Interviewer: The target is a plasmid stabilization protein from an unclassified Bacteroidota, or possibly one domain of it, and the binder is a nanobody. How does the starting design sit?

Target: MEIVWSERASQNLHHIYEYIAHDSVYYAERFVSKMVVSIEKQLISFPHTGRFVPELTHTPYHFLKEVIFGNYRILYNPDNLPHKITIIAVVHAKQKIQKLPIEDWVIE

Starting design: QVQLVESGGGLVQPRGSLRLSCAASGFTIDNGFMSWYRQAPGKEREMVSTIFTKISIINYSDSVKGRFTISRDNAKNTVYLHMNSLKPEDTAVYYCNARYGGGDPWGQGTQVTVSS

Backbone model:
């Protein structure tokens, strides 16, 4: 089982890194490292452990699942390709998912 | 045994170029922060560049931005620092550091000297 981070999810992580690094590069590195390690460990062991994203239930993207790390929601596709889990986005818990351009993220 | 070994340092003229290498053993660099630091005589150690090897999150200090490039070759378990447009103030011992979840190892350093 392989975890693939989409371009959008990678940009999300980079933004999070920069935000924290403004105050402390050391803590930014630890936070991002811990997030990635935690997410990948969890999803490799239990690909379907996340819940379906409630905001997407009545959309074409109802298949997306999420897990939580701190104040962030990690949107992922557990089933797109054999042996691959795709991290679609990393968004702050206060973001309104339905306002985000999800369709642009999923087709990548 | 976890180890980082720097190489590629030396004496170079101003505006010259060097490539430093940091070879890692005892762990894989594919999911961690790999960094270059430097320490000039009489000064504190300072960050030069950092890369998160999983997805290429890269940061440079303002003093080297535009002149230095960090990269990695995961197959060789090695991180590089490509240094261009070198200045006398870049003279320092350059250290490689990793933060990979199993520890925070440091290399022993490689000397870079930019002559005037």
């Amino acid at each position: 089982m392989e975890i693939v981070w989409s371009e959008r999810a990678s940009q999300n992580l980079h933004h999070i890194y920069e935000y924290i690094a403004h105050d402390s590069v050391y803590y930014a590195e630890r936070f991002v490292s811990k997030m990635v390690v935690s997410i990948e460990k969890q999803l490799i062991s239990f690909p379907h452990t996340g819940r379906f994203v409630p905001e997407l239930t009545h959309t074409p993207y109802h298949f997306l699942k999420e897990v939580i790390f701190g104040n962030y929601r990690i949107l992922y596709n557990p089933d797109n390709l054999p042996h691959k889990i795709t991290i679609i986005a990393v968004v702050h818990a206060k973001q309104k998912i339905q306002k985000l351009p999800i369709e642009d993220w999923v087709i990548e | 045994q976890v180890q980082l070994v720097e190489s590629g340092g030396g004496l170079v003229q101003p505006r010259g170029s060097l490539r430093l290498s940091c070879a890692a053993s005892g762990f894989t660099i594919d999911n961690g922060f790999m960094s270059w630091y430097r320490q000039a005589p009489g000064k504190e150690r300072e960050m030069v560049s950092t890369i998160f090897t999983k997805i290429s999150i890269i940061n440079y200090s303002d003093s080297v931005k535009g002149r230095f490039t960090i990269s990695r070759d995961n197959a060789k378990n090695t991180v590089y620092l490509h240094m261009n447009s070198l200045k006398p103030e870049d003279t320092a011992v350059y250290y490689c550091n990793a933060r990979y979840g199993g520890g925070d190892p440091w290399g022993q350093g490689t000397q870079v000297t930019v002559s005037s």

Designer: Every structure and outcome here comes from computation, not measurement. Numbering runs sequentially along each chain, without an antibody scheme.

The nanobody lies mainly against target helices. In CDR1, F33 rests against the target's Y17, E29, V32 and S33. In CDR2, F52 covers target V32 and V36, I55 meets W5, S10 and L13, and I57 meets L13, H14 and Y17, with the binder's N59 also against Y17. The binder's T50 hydrogen-bonds to target E29, and its K54 forms a salt bridge with E40. From CDR3, R99 pairs with target E29 and leans on Y26.

Interviewer: Call the best design so far the parent sequence. Which binds more tightly, the parent or its I57->T variant?

Designer: The parent, by prediction. I57 lies against target L13, H14 and Y17, whereas with threonine the binder cannot be placed reliably. A smaller, more polar side chain probably covers that largely nonpolar patch less well.

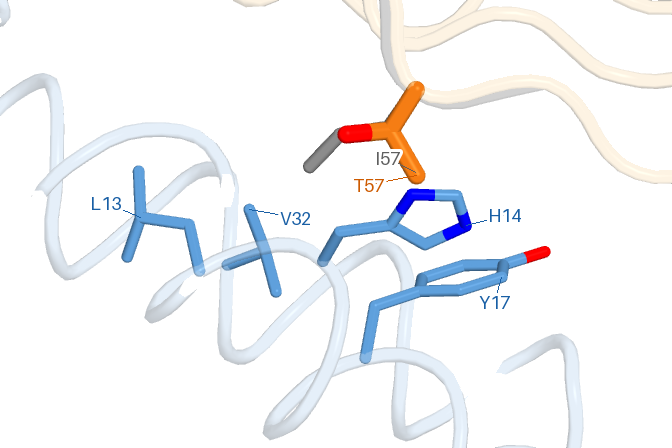
I57->T overlaid on the parent's pose near target L13, H14, Y17 and V32, with the old side chain gray, the new one orange and target residues blue. Throughout, dashed lines are the polar contacts of just the one model drawn; only those that persist from model to model count as bonds in the text.

Interviewer: Does F33->M make the binder less effective?

Designer: Yes, it is predicted to be less effective. The ring's contacts with target Y17, E29, V32 and S33 give way to an uncertain binding mode. Methionine is hydrophobic, but its flexible chain may be a poor substitute for a flat, rigid ring.

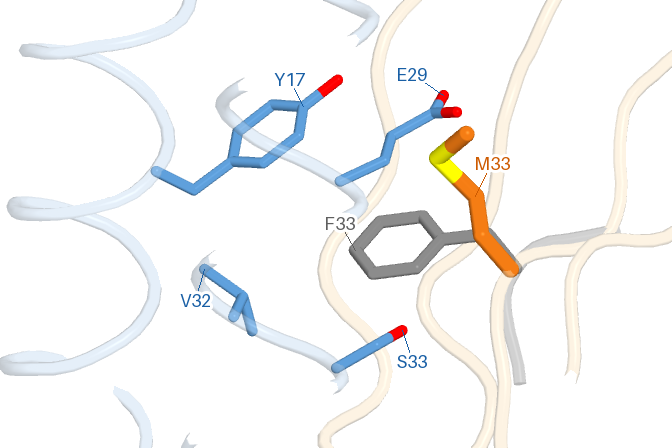
F33->M overlaid on the parent's pose, with target Y17, E29, V32 and S33.

Interviewer: Does F33->I damage binding?

Designer: It does; modelled binding suffers, and again no dependable arrangement emerges. Isoleucine is shorter and branches near the backbone, so it probably cannot span target Y17 to V32 as phenylalanine does.

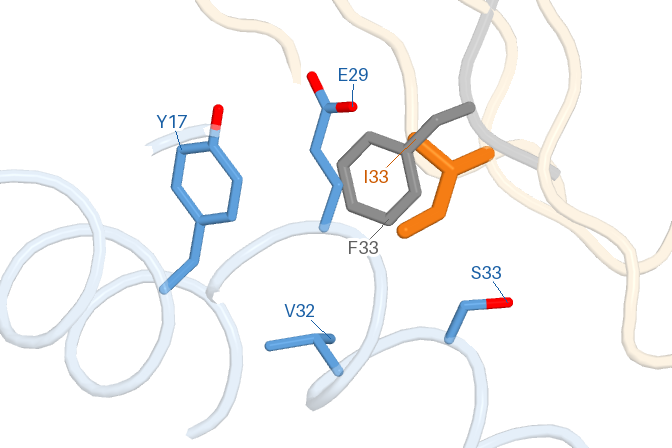
F33->I beside target Y17, E29, V32 and S33.

Interviewer: What do you predict for I57->P?

Designer: Probably no change in engagement. Proline gives up the contacts with target L13, H14 and Y17, and the binder shifts. Its K54 now touches target V36 and its I58 touches Y17, while F33 leaves S33, N59 leaves Y17 and R99 leaves Y26. The new fit may offset the losses. The parent stays.

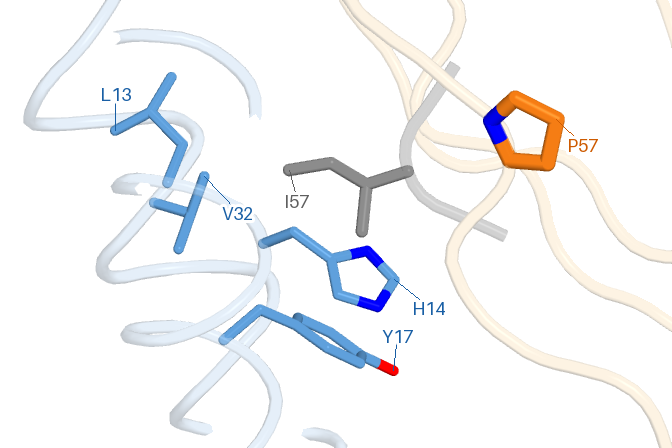
I57->P with target L13, H14, Y17 and V32.

Interviewer: Is F33->L positive, negative or null for affinity?

Designer: Negative, the prediction says. Leucine leaves the binder without a credible placement, so hydrophobicity alone seems insufficient where the ring meets target Y17 and V32.

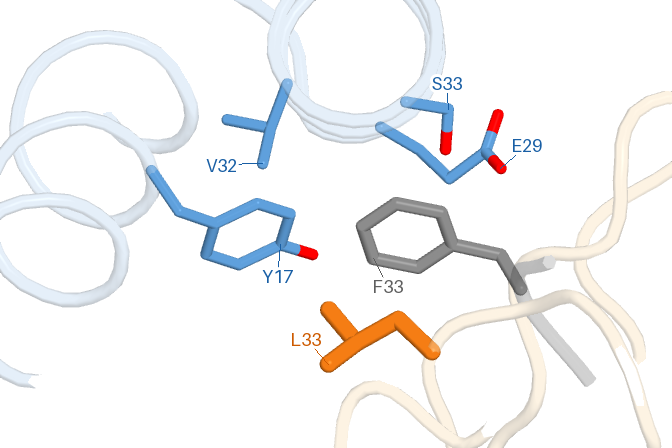
F33->L among target Y17, E29, V32 and S33.

Interviewer: K54->R would impair recognition. True?

Designer: Not true; predicted recognition improves. Arginine keeps lysine's salt bridge with target E40 and adds a hydrogen bond to the backbone of I3, on a target strand. Its broad guanidinium group can serve several partners, plausibly tying helix and strand to the same loop. The binder's T50 also gains contact with target Y17. This becomes the parent sequence.

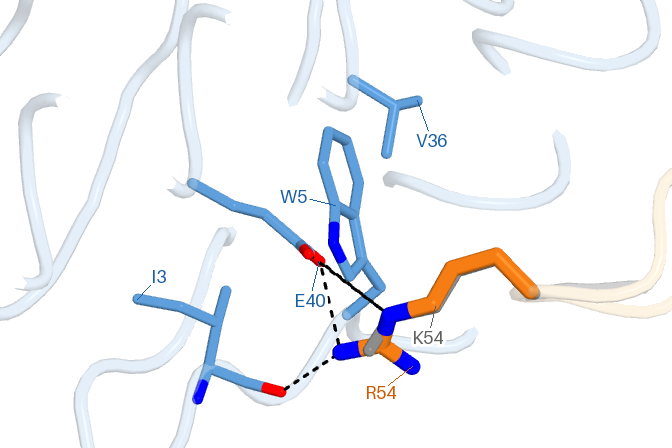
K54->R with target I3, W5, V36 and E40.

Interviewer: Compare T53->V with that parent. Which holds the target more tightly?

Designer: The parent is expected to. Neither residue at this CDR2 position touches the target consistently, so the effect looks indirect. The binder's T50 loses target Y17 and E29, and I58 loses a backbone hydrogen bond to H14, although N59 gains a bond to H14. The threonine hydroxyl may help shape the loop.

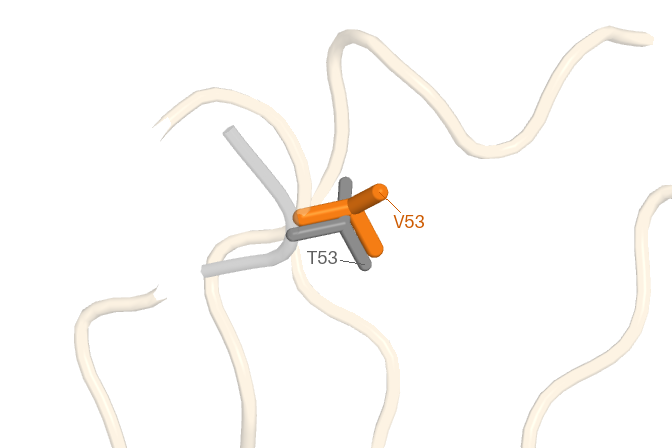
T53->V, with no target residue close enough to draw.

Interviewer: Does I58->T reduce the binder's effectiveness?

Designer: No, it is computed to be more effective. Both versions of this CDR2 residue hydrogen-bond to target H14 through the backbone. Meanwhile, the binder's S35 and T50 lose their bonds to target E29, and T50 leaves Y17, so the contacts don't explain the gain. The swap joins R54 in the parent sequence.

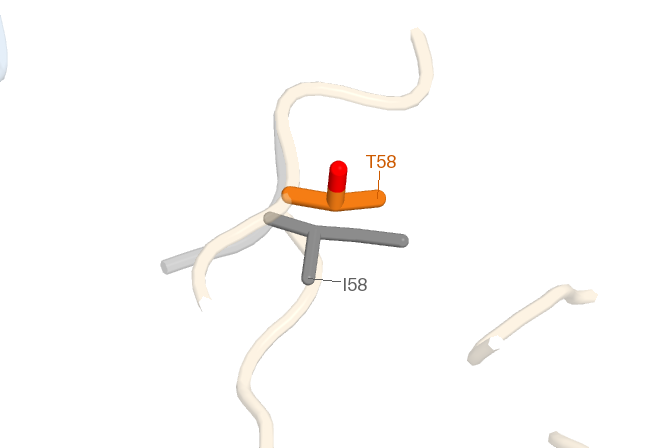
I58->T, with no target residue near enough to show.

Interviewer: Assess whether N31->Y damages binding.

Designer: It doesn't; predicted binding improves greatly. Asparagine, in CDR1, only grazes target S33, V36 and V37. Tyrosine lies against V36, V37 and E40 and hydrogen-bonds to E40. That seems a natural match for this stretch of helix, with a ring for the valines and a hydroxyl for the carboxylate. The parent now carries Y31, R54 and T58.

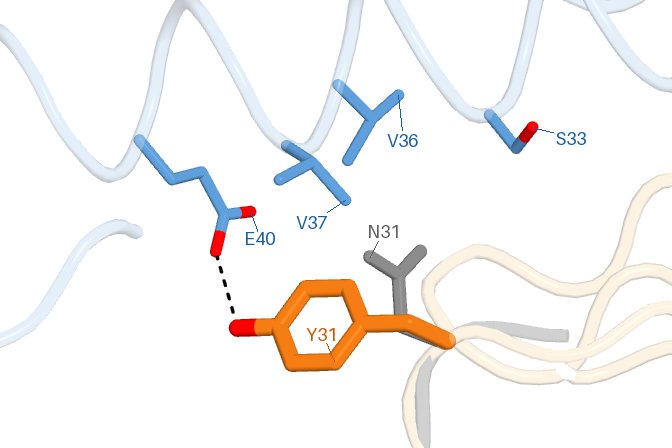
N31->Y with target S33, V36, V37 and E40.

Interviewer: What would Y31->W do to engagement?

Designer: Probably weaken it a great deal. Tryptophan still touches target V37 and E40, but loses V36 and the hydrogen bond, and the binder's F52 loses contact with target S33. The larger ring system apparently cannot reproduce tyrosine's fit.

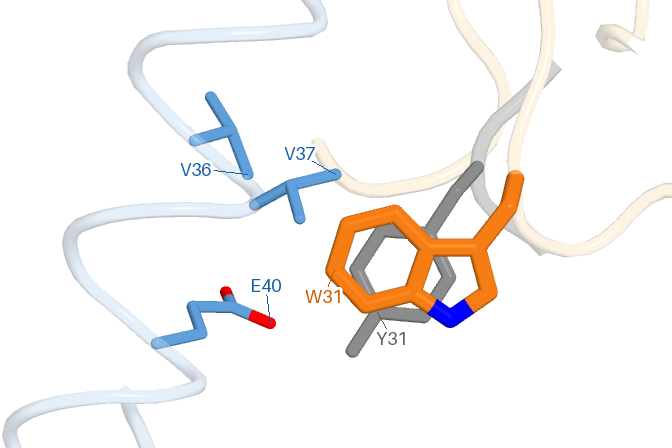
Y31->W beside target V36, V37 and E40.

Interviewer: How do you rate F33->P for affinity?

Designer: Strongly negative, most likely. In this parent, F33 contacts target Y17, E29 and V32; with proline, the binder's position becomes uncertain. Proline has little reach and restricts the backbone, and either could contribute.

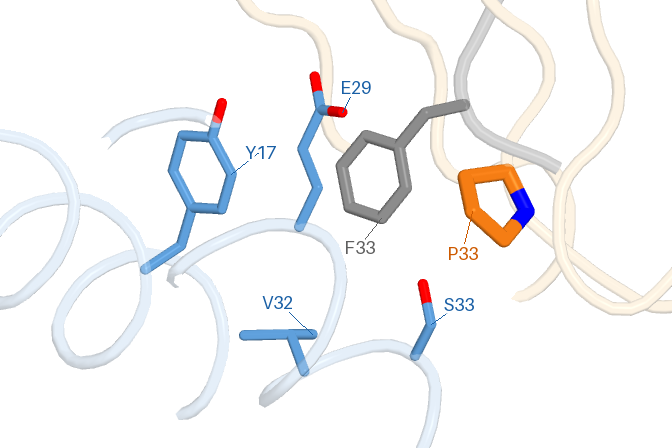
F33->P with target Y17, E29, V32 and S33.

Interviewer: True or false: Y31->L would impair recognition.

Designer: True, and severely, by prediction. Leucine keeps only target V37, giving up V36 and E40. It suits a valine chemically, but is shorter than tyrosine and has no polar group to offer the glutamate.

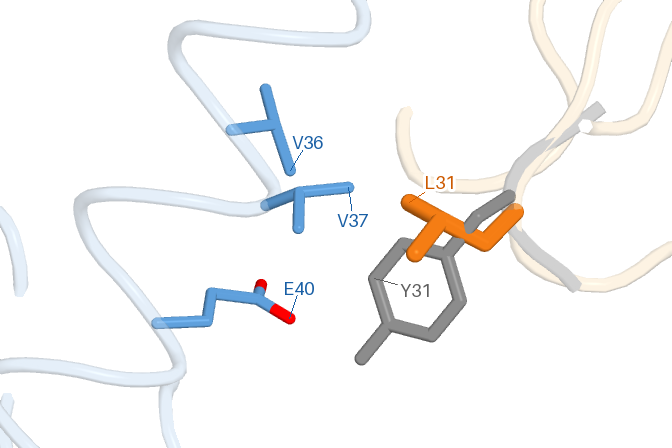
Y31->L near target V36, V37 and E40.

Interviewer: Which binds more tightly, the F33->R variant or the parent?

Designer: The parent, by a wide predicted margin. Arginine could in principle pair with target E29, but no reliable complex emerges. Trading the ring for a flexible, charged chain probably sacrifices the fit against Y17 and V32.

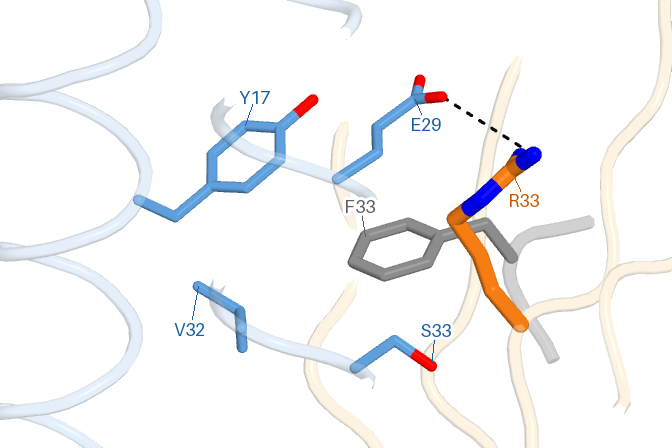
F33->R among target Y17, E29, V32 and S33.

Interviewer: Is the binder less effective with F33->Y?

Designer: Yes, according to the prediction. Tyrosine keeps target Y17 and E29 but loses V32. The ring seems enough to preserve a defined binding mode, while the added hydroxyl may push it away from the valine.

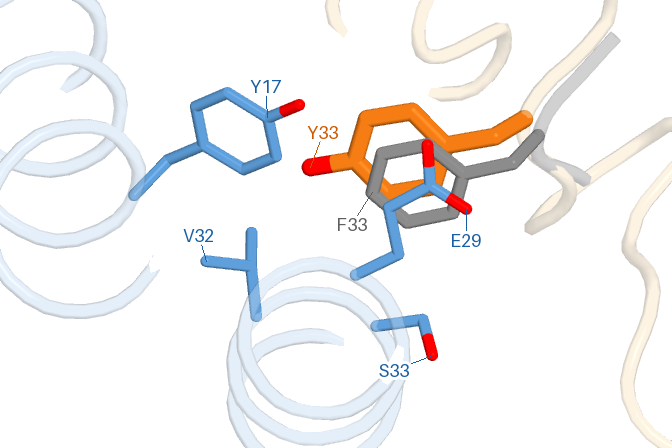
F33->Y with target Y17, E29, V32 and S33.

Interviewer: Does F33->M damage binding in the present parent?

Designer: It does; modelled binding suffers badly. In place of the contacts with target Y17, E29 and V32, there is once more no trustworthy placement. Y31, R54 and T58 apparently cannot compensate for the missing ring.

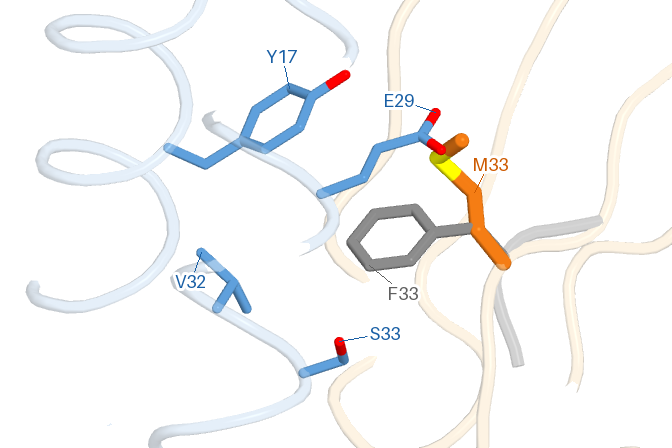
F33->M laid onto the parent's pose, beside target Y17, E29, V32 and S33.

Interviewer: Predict the consequence of Y31->E.

Designer: Probably much weaker engagement. Glutamate holds none of tyrosine's contacts with target V36, V37 and E40, and the binder's R54 loses its bond to target I3. The binder's T50 regains target E29 and N59 touches Y17, without making up the difference. A negative charge is likely unwelcome beside E40 and does little for the valines.

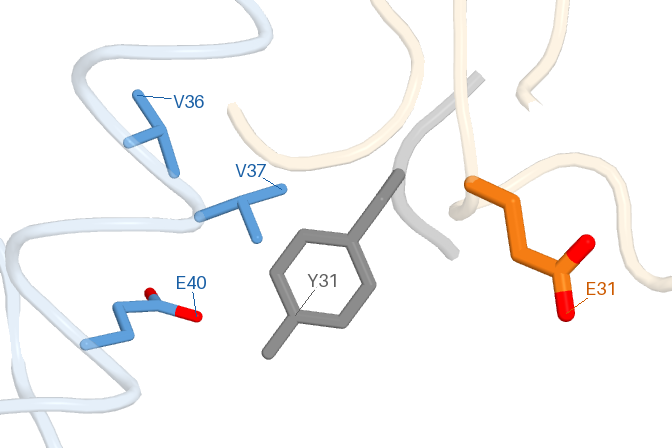
Y31->E beside target V36, V37 and E40.

Interviewer: Rate I57->H as positive, negative or null.

Designer: Very negative for predicted affinity. Histidine touches and hydrogen-bonds to target H14, but abandons L13 and Y17. The polar bond seems poor compensation for that nonpolar contact, with none of the offsetting shift seen for proline.

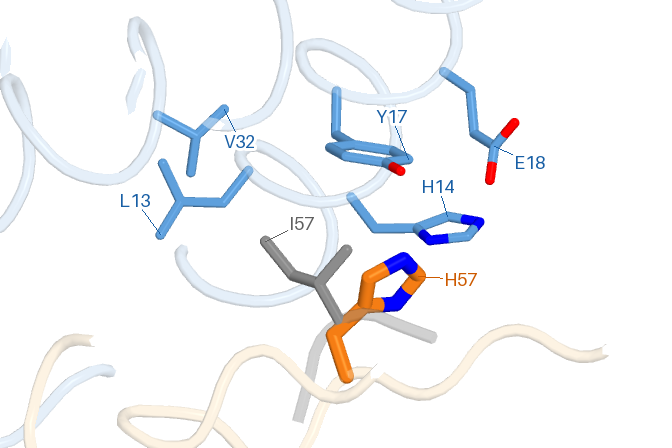
I57->H with target L13, H14, Y17, E18 and V32.

Interviewer: R54->K would impair recognition. Is that so?

Designer: Yes, predicted recognition is impaired. Lysine lies against target E40 and keeps the salt bridge, but the bond to the I3 backbone disappears. This mirrors the forward swap and suggests that arginine contributes more than its charge.

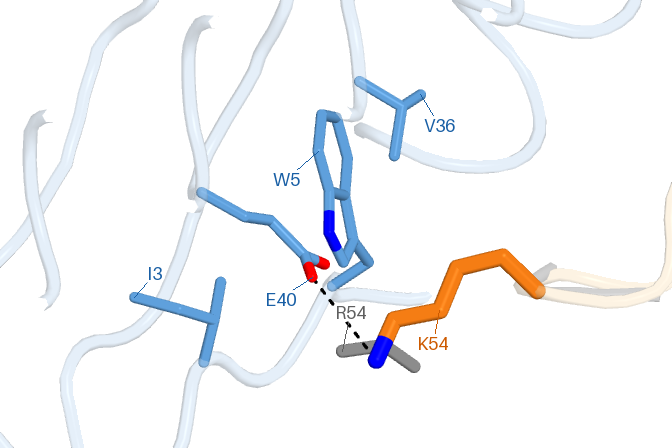
R54->K with target I3, W5, V36 and E40.

Interviewer: Compare R99->N with the parent. Which binds more tightly?

Designer: Neither; they look equivalent in the prediction. The salt bridge from CDR3 to target E29 becomes a hydrogen bond, and asparagine also touches R30. The binder's Y31 gains a backbone bond to target S33, and N59 meets Y17. These may balance the lost charge pairing. The parent keeps R99.

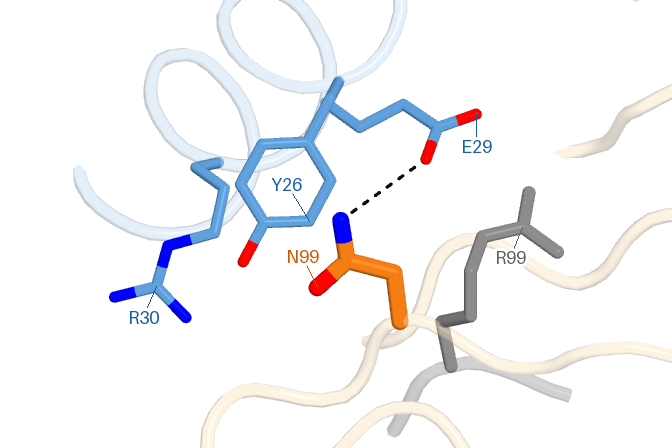
R99->N near target Y26, E29 and R30.

Interviewer: Which design comes out best overall?

Designer: The one carrying N31->Y, K54->R and I58->T. It is predicted to bind far better than the start, and its modelled interface is confident.

Final design: QVQLVESGGGLVQPRGSLRLSCAASGFTIDYGFMSWYRQAPGKEREMVSTIFTRISITNYSDSVKGRFTISRDNAKNTVYLHMNSLKPEDTAVYYCNARYGGGDPWGQGTQVTVSS

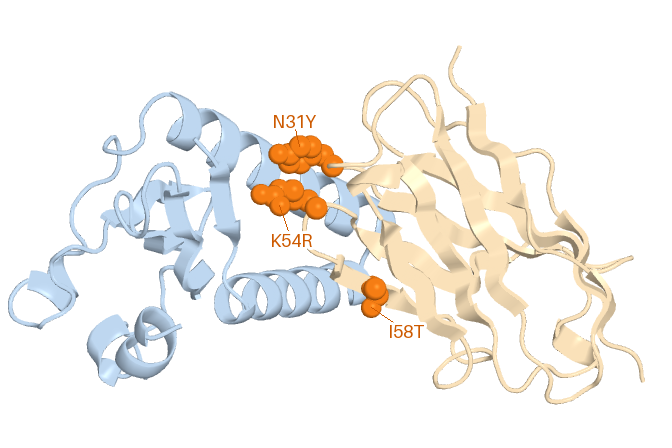
The whole final complex, with the target pale blue, the binder pale orange and the side chains that differ from the start as orange spheres.

Interviewer: So what does this target want from a binder?

Designer: The predictions favor hydrophobic contact along its helices, supported by well-placed polar bonds. At binder position 33 they favor phenylalanine, against target Y17, E29 and V32; every replacement tried fares worse, even tyrosine. At 31 they favor tyrosine, which covers target V36 and V37 while bonding to E40. At 54 they favor arginine, which reaches both E40 and the I3 backbone.

Isoleucine suits binder position 57, against target L13, H14 and Y17, though proline breaks even in a shifted pose. Threonine is preferred at 53 and 58, for reasons the contacts leave unclear. Position 99 accepts either arginine or asparagine as a partner for target E29. The binder's F52, on target V32, S33 and V36, and its I55, on W5 and L13, complete the hydrophobic surface, but no trial tests them.

The predictions argue against losing the ring at 33, putting polar threonine or histidine at 57, or settling for lysine at 54. They also argue against replacing tyrosine at 31 with something bulkier, purely aliphatic or acidic.